A glutamine on a helix of the target, a DUF7716 domain-containing protein, stood out in the binding site: three side chains of the starting nanobody converged on it. Around it lay acidic residues, aromatic patches and an exposed strand.

Target sequence: MKTIKGFDGLLVIYKELEDAMGFFVDPDFKNEINCINDATYYLSETRDEDFDMEEMEDEYKTWLDYQTFRAIIDNKLEHHPNATRDELLEAVVYYLEEDDFLD

Starting nanobody: QVQLVESGGGMVQPGGSLRLSCAASGFIPGGQSDSWVRRAPGKGPEWVSDIYKFTGVTYYADSVKGRFTISRDNAKNTLYLQMNSLKPEDTALYYCVKEAIRDNKRYYSWGQGTQVTVSS

The predicted pose of the binder on its target:
């Protein structure tokens, strides 16, 4: 398991990891800009760890798979190579609300 | 509702090859990845391979690396597992599995399975 601080921390690692399964957040987390920006993220590194964390609902709330997060950011940068940090955050919020990518 | 139908199983001699297919119908909101999972007689499930929906990144169990290849045809909404250099220990019921995340929970949809038997 890895611990990542804030959306800035997510952007540092979003395409750098080989052994990454799913992101989890604290149980009181909400899918909105301020929470996504400031949250602590917990990343499972194996399928067994991912299953164990999924079972621990009092400590972990499921958020996104690593590869899905990567795909959201990659899609935005492919369409807008100069996208700002706030525009990348908007793309993540859009996916969580619309189940689709914001180009 | 999604329906998953596996096909391509059968009996084959050691060293042989098979190609499994999984045809999907319906829609899964929040889809993340597709997987092949196998259950050998008297054993629990083993996650054989994964392919992630958006990136196409693949993962393989050590027991099948270099022998099995997962792939997906998006136009046909079909998942494949190419199995080469088959061994008796690959004998199992093979399931197509789709993973989704919705409302901060993970969901799995399973097919009915296709039998692979590797014997002399």

All structures and binding effects described here were predicted by computation, and none was measured. Numbering runs sequentially along each chain, without an antibody scheme.

That glutamine, Q67, met Y52, T55 and V57 of the binder's CDR2 loop. CDR1 reached target T68, Y95 and D99, while CDR3 lay between the strand around target T62 and the target's acidic D50, E54 and D65. Each design mutated the current lead, initially the starting nanobody.

## Design 1

G to H at position 30, F to Y at 54 and N to F at 104 were together favored by the calculation, and became the current lead. Binder H30 kept the backbone hydrogen bond to target D99 and added packing, while Y54 retained phenylalanine's contacts. Binder F104 extended its packing from target K61 to F29, N31 and T62, plausibly covering more nonpolar surface, although no mutation was tested alone.

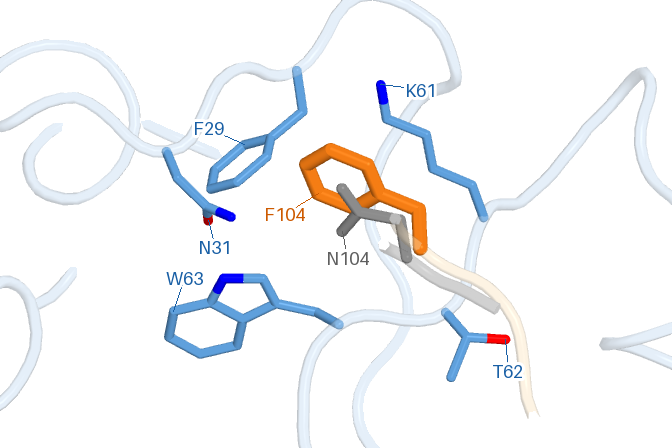
N to F at position 104 (old side chain gray, new orange), with target F29, N31, K61 and T62 in blue. The close-ups each come from a single predicted structure, whose polar contacts are dashed; the text counts only contacts that most of the models share.

## Design 2

Y to K at position 52, T to E at 55 and E to H at 99 were strongly disfavored. Binder K52 and E55 formed salt bridges with target D65 and R70, respectively, and H99 hardly reached D65. However, position 55 lost its hydrogen bond to target Q67 and brought negative charge near D74, perhaps outweighing those gains.

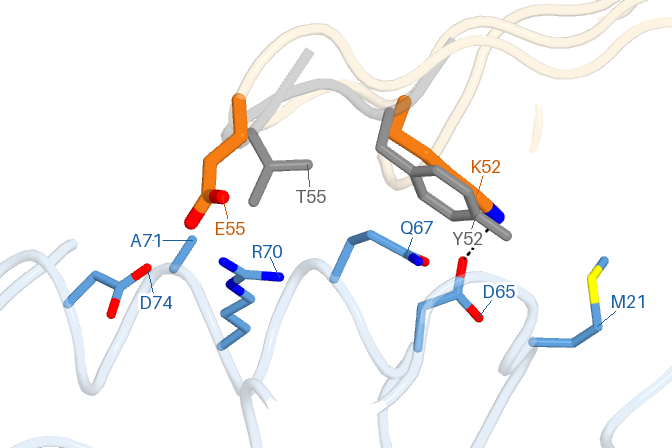
Y to K at position 52 and T to E at 55, with target D65, Q67, R70 and D74.

## Design 3

The calculation strongly disfavored H to M at position 30, Y to I at 59 and F to E at 104. These positions lost their hydrogen bonds to target D99, E18, A20 and T62. Binder E104 bonded to target N31 but left F29, a ring probably ill suited to a carboxylate.

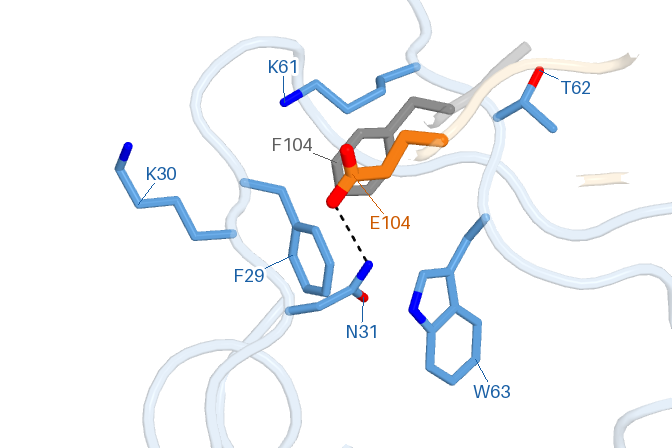
F to E at position 104, with target F29, N31 and K61.

## Design 4

T to Y at position 55, V to L at 57 and Y to W at 59 were disfavored. The larger side chains found new partners, including target N75, R70 and M21. These apparently failed to repay the lost hydrogen bonds to target Q67 and the backbone of E18 and A20.

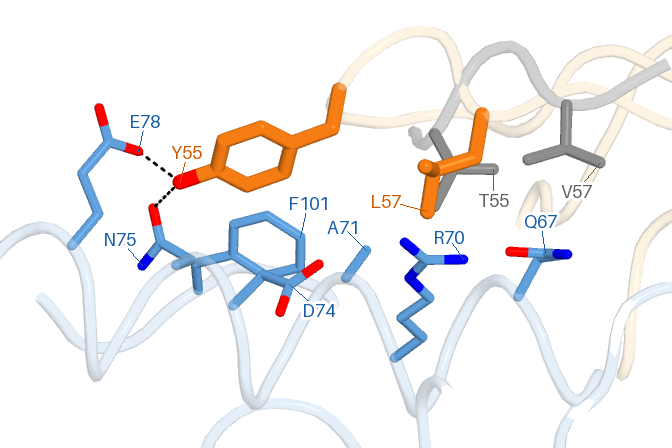
T to Y at position 55 and V to L at 57, with target Q67, R70 and N75.

## Design 5

Pairing T to F at position 55 with V to T at 57 was heavily disfavored. Binder F55 left target Q67 for A71 and D74, and T57 took over the hydrogen bond to Q67. Binder Y59 lost its bond to target E18, suggesting a disturbance further along the loop.

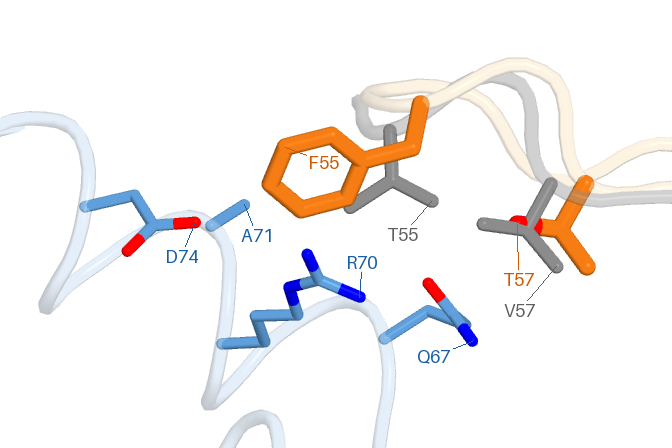
T to F at position 55 and V to T at 57, with target Q67, A71 and D74.

## Design 6

The calculation disfavored V to Q at position 57, F to M at 104 and Y to N at 108. Binder Q57 still lay against target Q67, while N108 had no lasting partner. Methionine retained target F29 and K61 but lost N31 and the backbone bond with T62, possibly loosening CDR3.

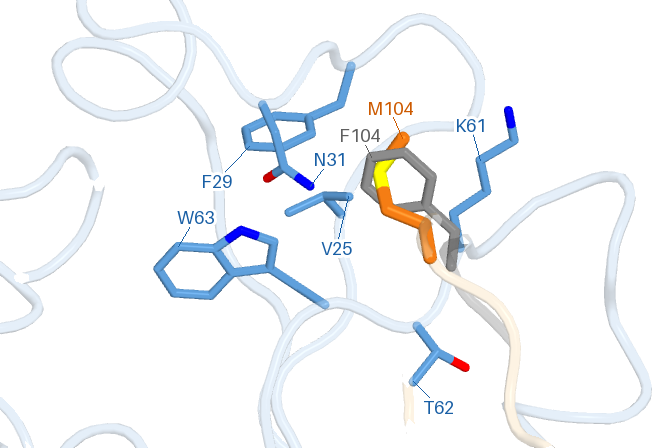
F to M at position 104, with target F29, K61 and T62.

## Design 7

T to V at position 55 with F to I at 104 was strongly disfavored. No reliable binding geometry emerged, so contacts could not explain the result, although valine lacks the hydroxyl that threonine offered target Q67.

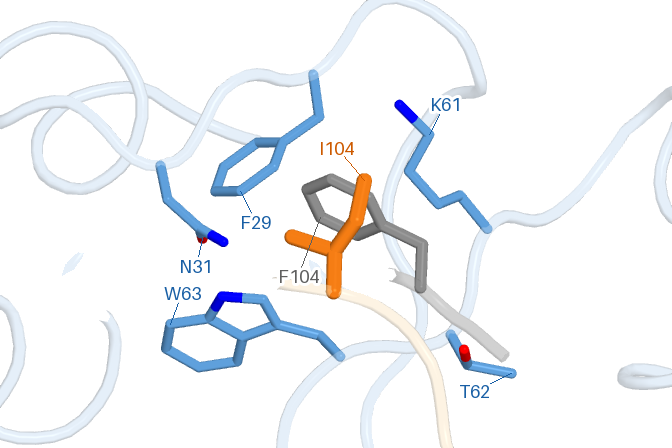
F to I at position 104, with target F29, K61 and T62.

## Design 8

Y to R at position 54, F to E at 104 and Y to F at 108 were disfavored by a wide margin. The nanobody could not be placed with confidence. Replacing two well-packed rings with charges was a possible cause.

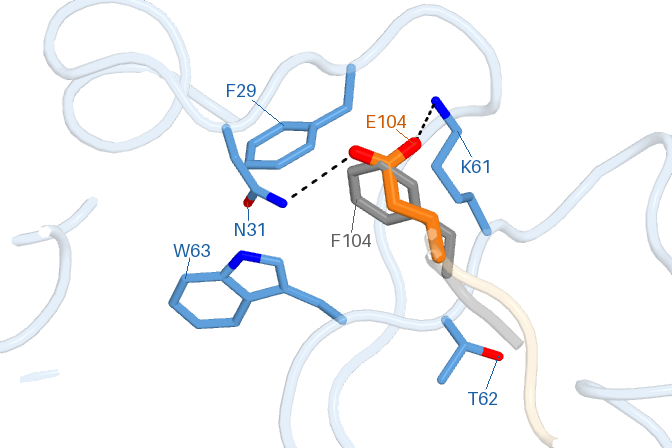
F to E at position 104, with target F29, N31 and T62.

## Design 9

V to N at position 57 and K to I at 105 were strongly disfavored. Asparagine added a hydrogen bond to target Q67, and position 105 gave up only a glancing contact. The cost may have arisen elsewhere, as binder Y59 lost its bond to target E18 and binder I101 left target L64.

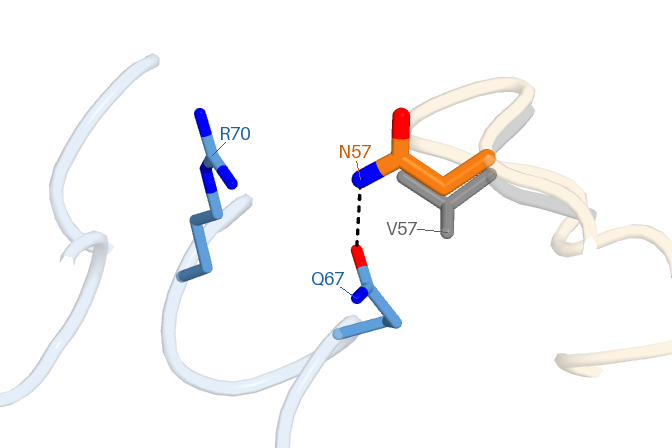
V to N at position 57, with target Q67 and R70.

## Design 10

The calculation disfavored Y to N at position 54 with T to N at 55. Binder N55 still bonded to target Q67. The small N54 bonded to target Y95 but packed only against F101, probably a poor exchange for a ring that had also covered T68, A71 and Y95.

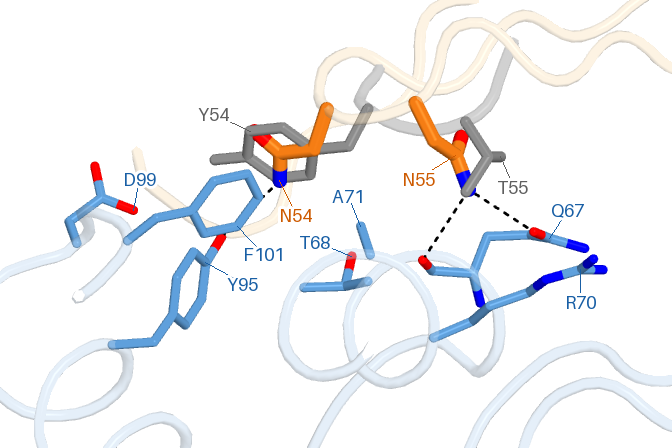
Y to N at position 54 and T to N at 55, with target Q67, Y95 and F101.

## Design 11

E to K at position 99 with F to L at 104 was favored, and both passed into the current lead. Glutamate had placed a like charge beside target D65, whereas lysine formed a salt bridge with it. Leucine preserved packing against target F29 and K61 and the backbone bond with T62. Binder Y54 and Y108 also gained hydrogen bonds to target Y95 and E54, respectively. Charge reversal was a plausible explanation, but was not isolated.

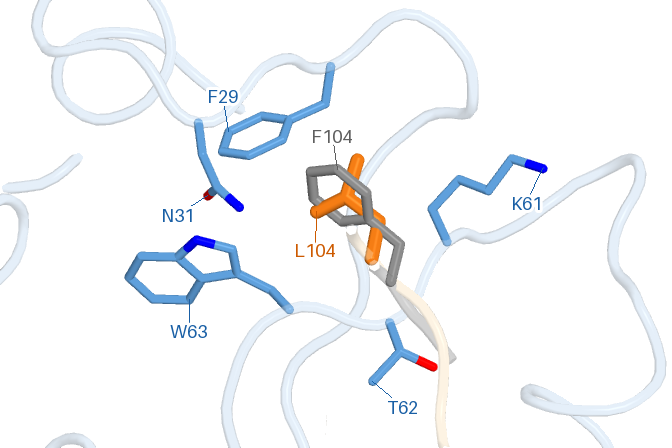
F to L at position 104, with target F29, K61 and T62.

## Design 12

Y to R at position 52 and R to M at 106 were disfavored. Methionine kept contact with target T62 but lost F24 and the salt bridges to target D50 and E54. The nanobody shifted, and its R52 replaced K99 as the partner of target D65, so the new bridge probably offered little compensation.

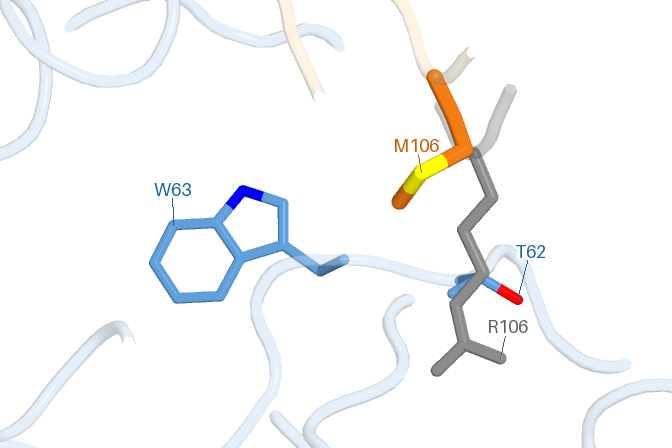
R to M at position 106, with target T62 and W63 and the old binder superposed on the new pose.

## Design 13

The calculation strongly disfavored D to W at position 50, Y to M at 54 and R to F at 106. Binder position 50 lost its salt bridge to target R47, and position 106 lost those to target D50 and E54. Methionine no longer reached target T68 or A71. Nonpolar contact seemed an inadequate substitute for charge pairing.

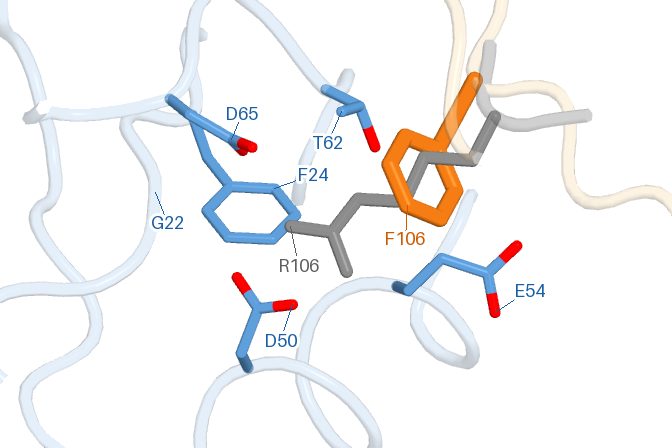
R to F at position 106, with target F24, D50, E54 and T62.

## Design 14

T to Q at position 55, Y to R at 59 and L to F at 104 were neither favored nor disfavored, leaving the current lead in place. Glutamine bonded to target D74 instead of Q67, and arginine to the backbone of target D19 instead of E18 and A20. Phenylalanine packed more widely but lacked the bond to target T62. These exchanges may have roughly cancelled.

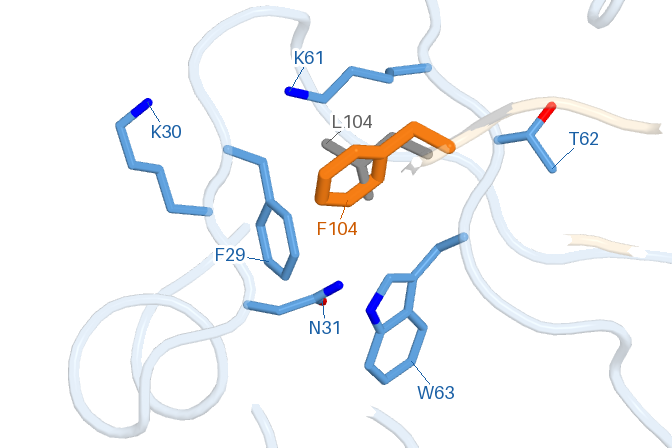
L to F at position 104, with target F29, N31, K61 and T62.

## Design 15

Y to R at position 52, T to I at 55 and Y to S at 59 were heavily disfavored. Arginine lay near target R47, where repulsion was likely. Isoleucine kept packing against target Q67 without the hydrogen bond, and serine seemed too short to reach the target backbone at E18 and A20.

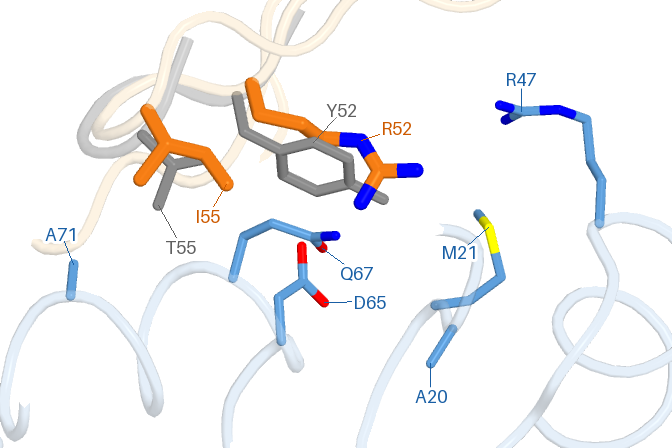
Y to R at position 52 and T to I at 55, with target R47, D65 and Q67.

## Design 16

The calculation strongly disfavored I to N at position 28, R to L at 106 and Y to M at 108. Position 28 had no stable contact before or after. The nanobody shifted, perhaps because the new nonpolar side chains could supply neither the salt bridges to target D50 and E54 nor the hydrogen bond to E54.

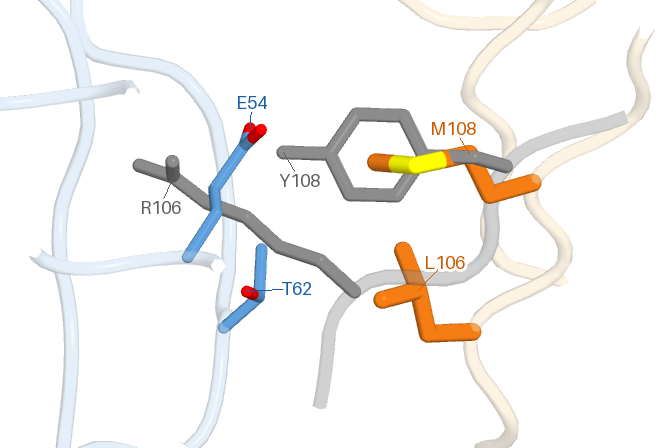
R to L at position 106 and Y to M at 108, with target E54 and T62 and the old binder superposed on the new pose.

## Design 17

S to A at position 33 with K to R at 105 was disfavored. Before and after, these positions only grazed target D65 and T62, respectively, so the contacts left the result unexplained.

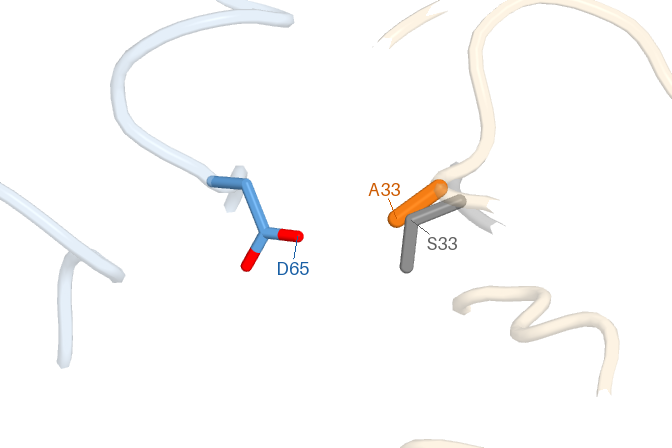
S to A at position 33, with target D65.

## Design 18

H to N at position 30, Y to N at 54 and K to R at 99 were disfavored by the calculation. Arginine bridged target D50 as well as D65, and binder N30 exchanged target D99 for Y95, D100 and F101. However, binder N54 retained only target F101, and binder Q32 lost its bonds to target T68 and Y95, losses that may have dominated.

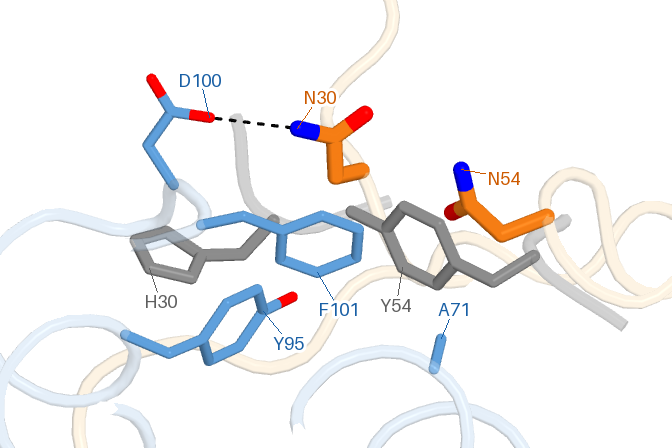
H to N at position 30 and Y to N at 54, with target Y95, D100 and F101 and the old binder superposed on the new pose.

## The final design and its interface

Design 11 was the best overall, and the calculation strongly favored it over the start. It carried G to H at position 30, F to Y at 54, E to K at 99 and N to L at 104.

Final sequence: QVQLVESGGGMVQPGGSLRLSCAASGFIPHGQSDSWVRRAPGKGPEWVSDIYKYTGVTYYADSVKGRFTISRDNAKNTLYLQMNSLKPEDTALYYCVKKAIRDLKRYYSWGQGTQVTVSS

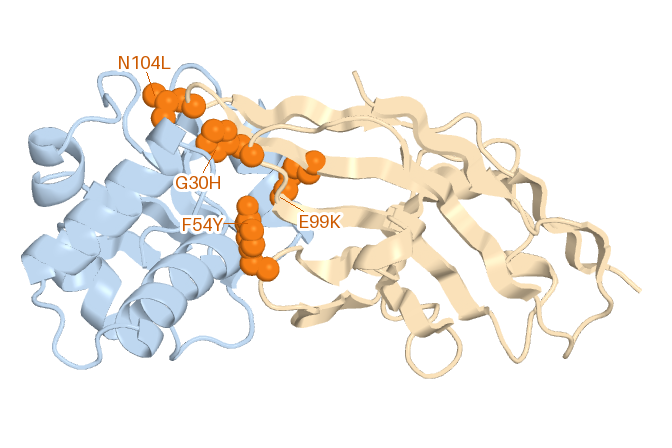
The final complex, with the target pale blue, the binder pale orange and side chains differing from the start as orange spheres.

Because mutations came in groups, preferences at single positions remained inferences. In CDR3, the predictions favored positive charges facing the target's acids: lysine at 99 for D65, and arginine at 106 for D50 and E54. They also favored leucine or phenylalanine at 104, against target F29 and K61, with a backbone bond to T62.

In CDR2, they favored aspartate at 50 opposite target R47, an aromatic ring at 54 against target Y95 and F101, and binder Y52, T55 and V57 around target Q67. Position 59 suited a long hydrogen-bond donor able to reach the target backbone. In CDR1, H30 and Q32 supplied further hydrogen bonds.

The predictions argued against nonpolar residues at 55 or 106, glutamate at 104, positive charge at 52, polar residues at 57 and loss of the ring at 54. New contacts seldom made up for displacing established ones.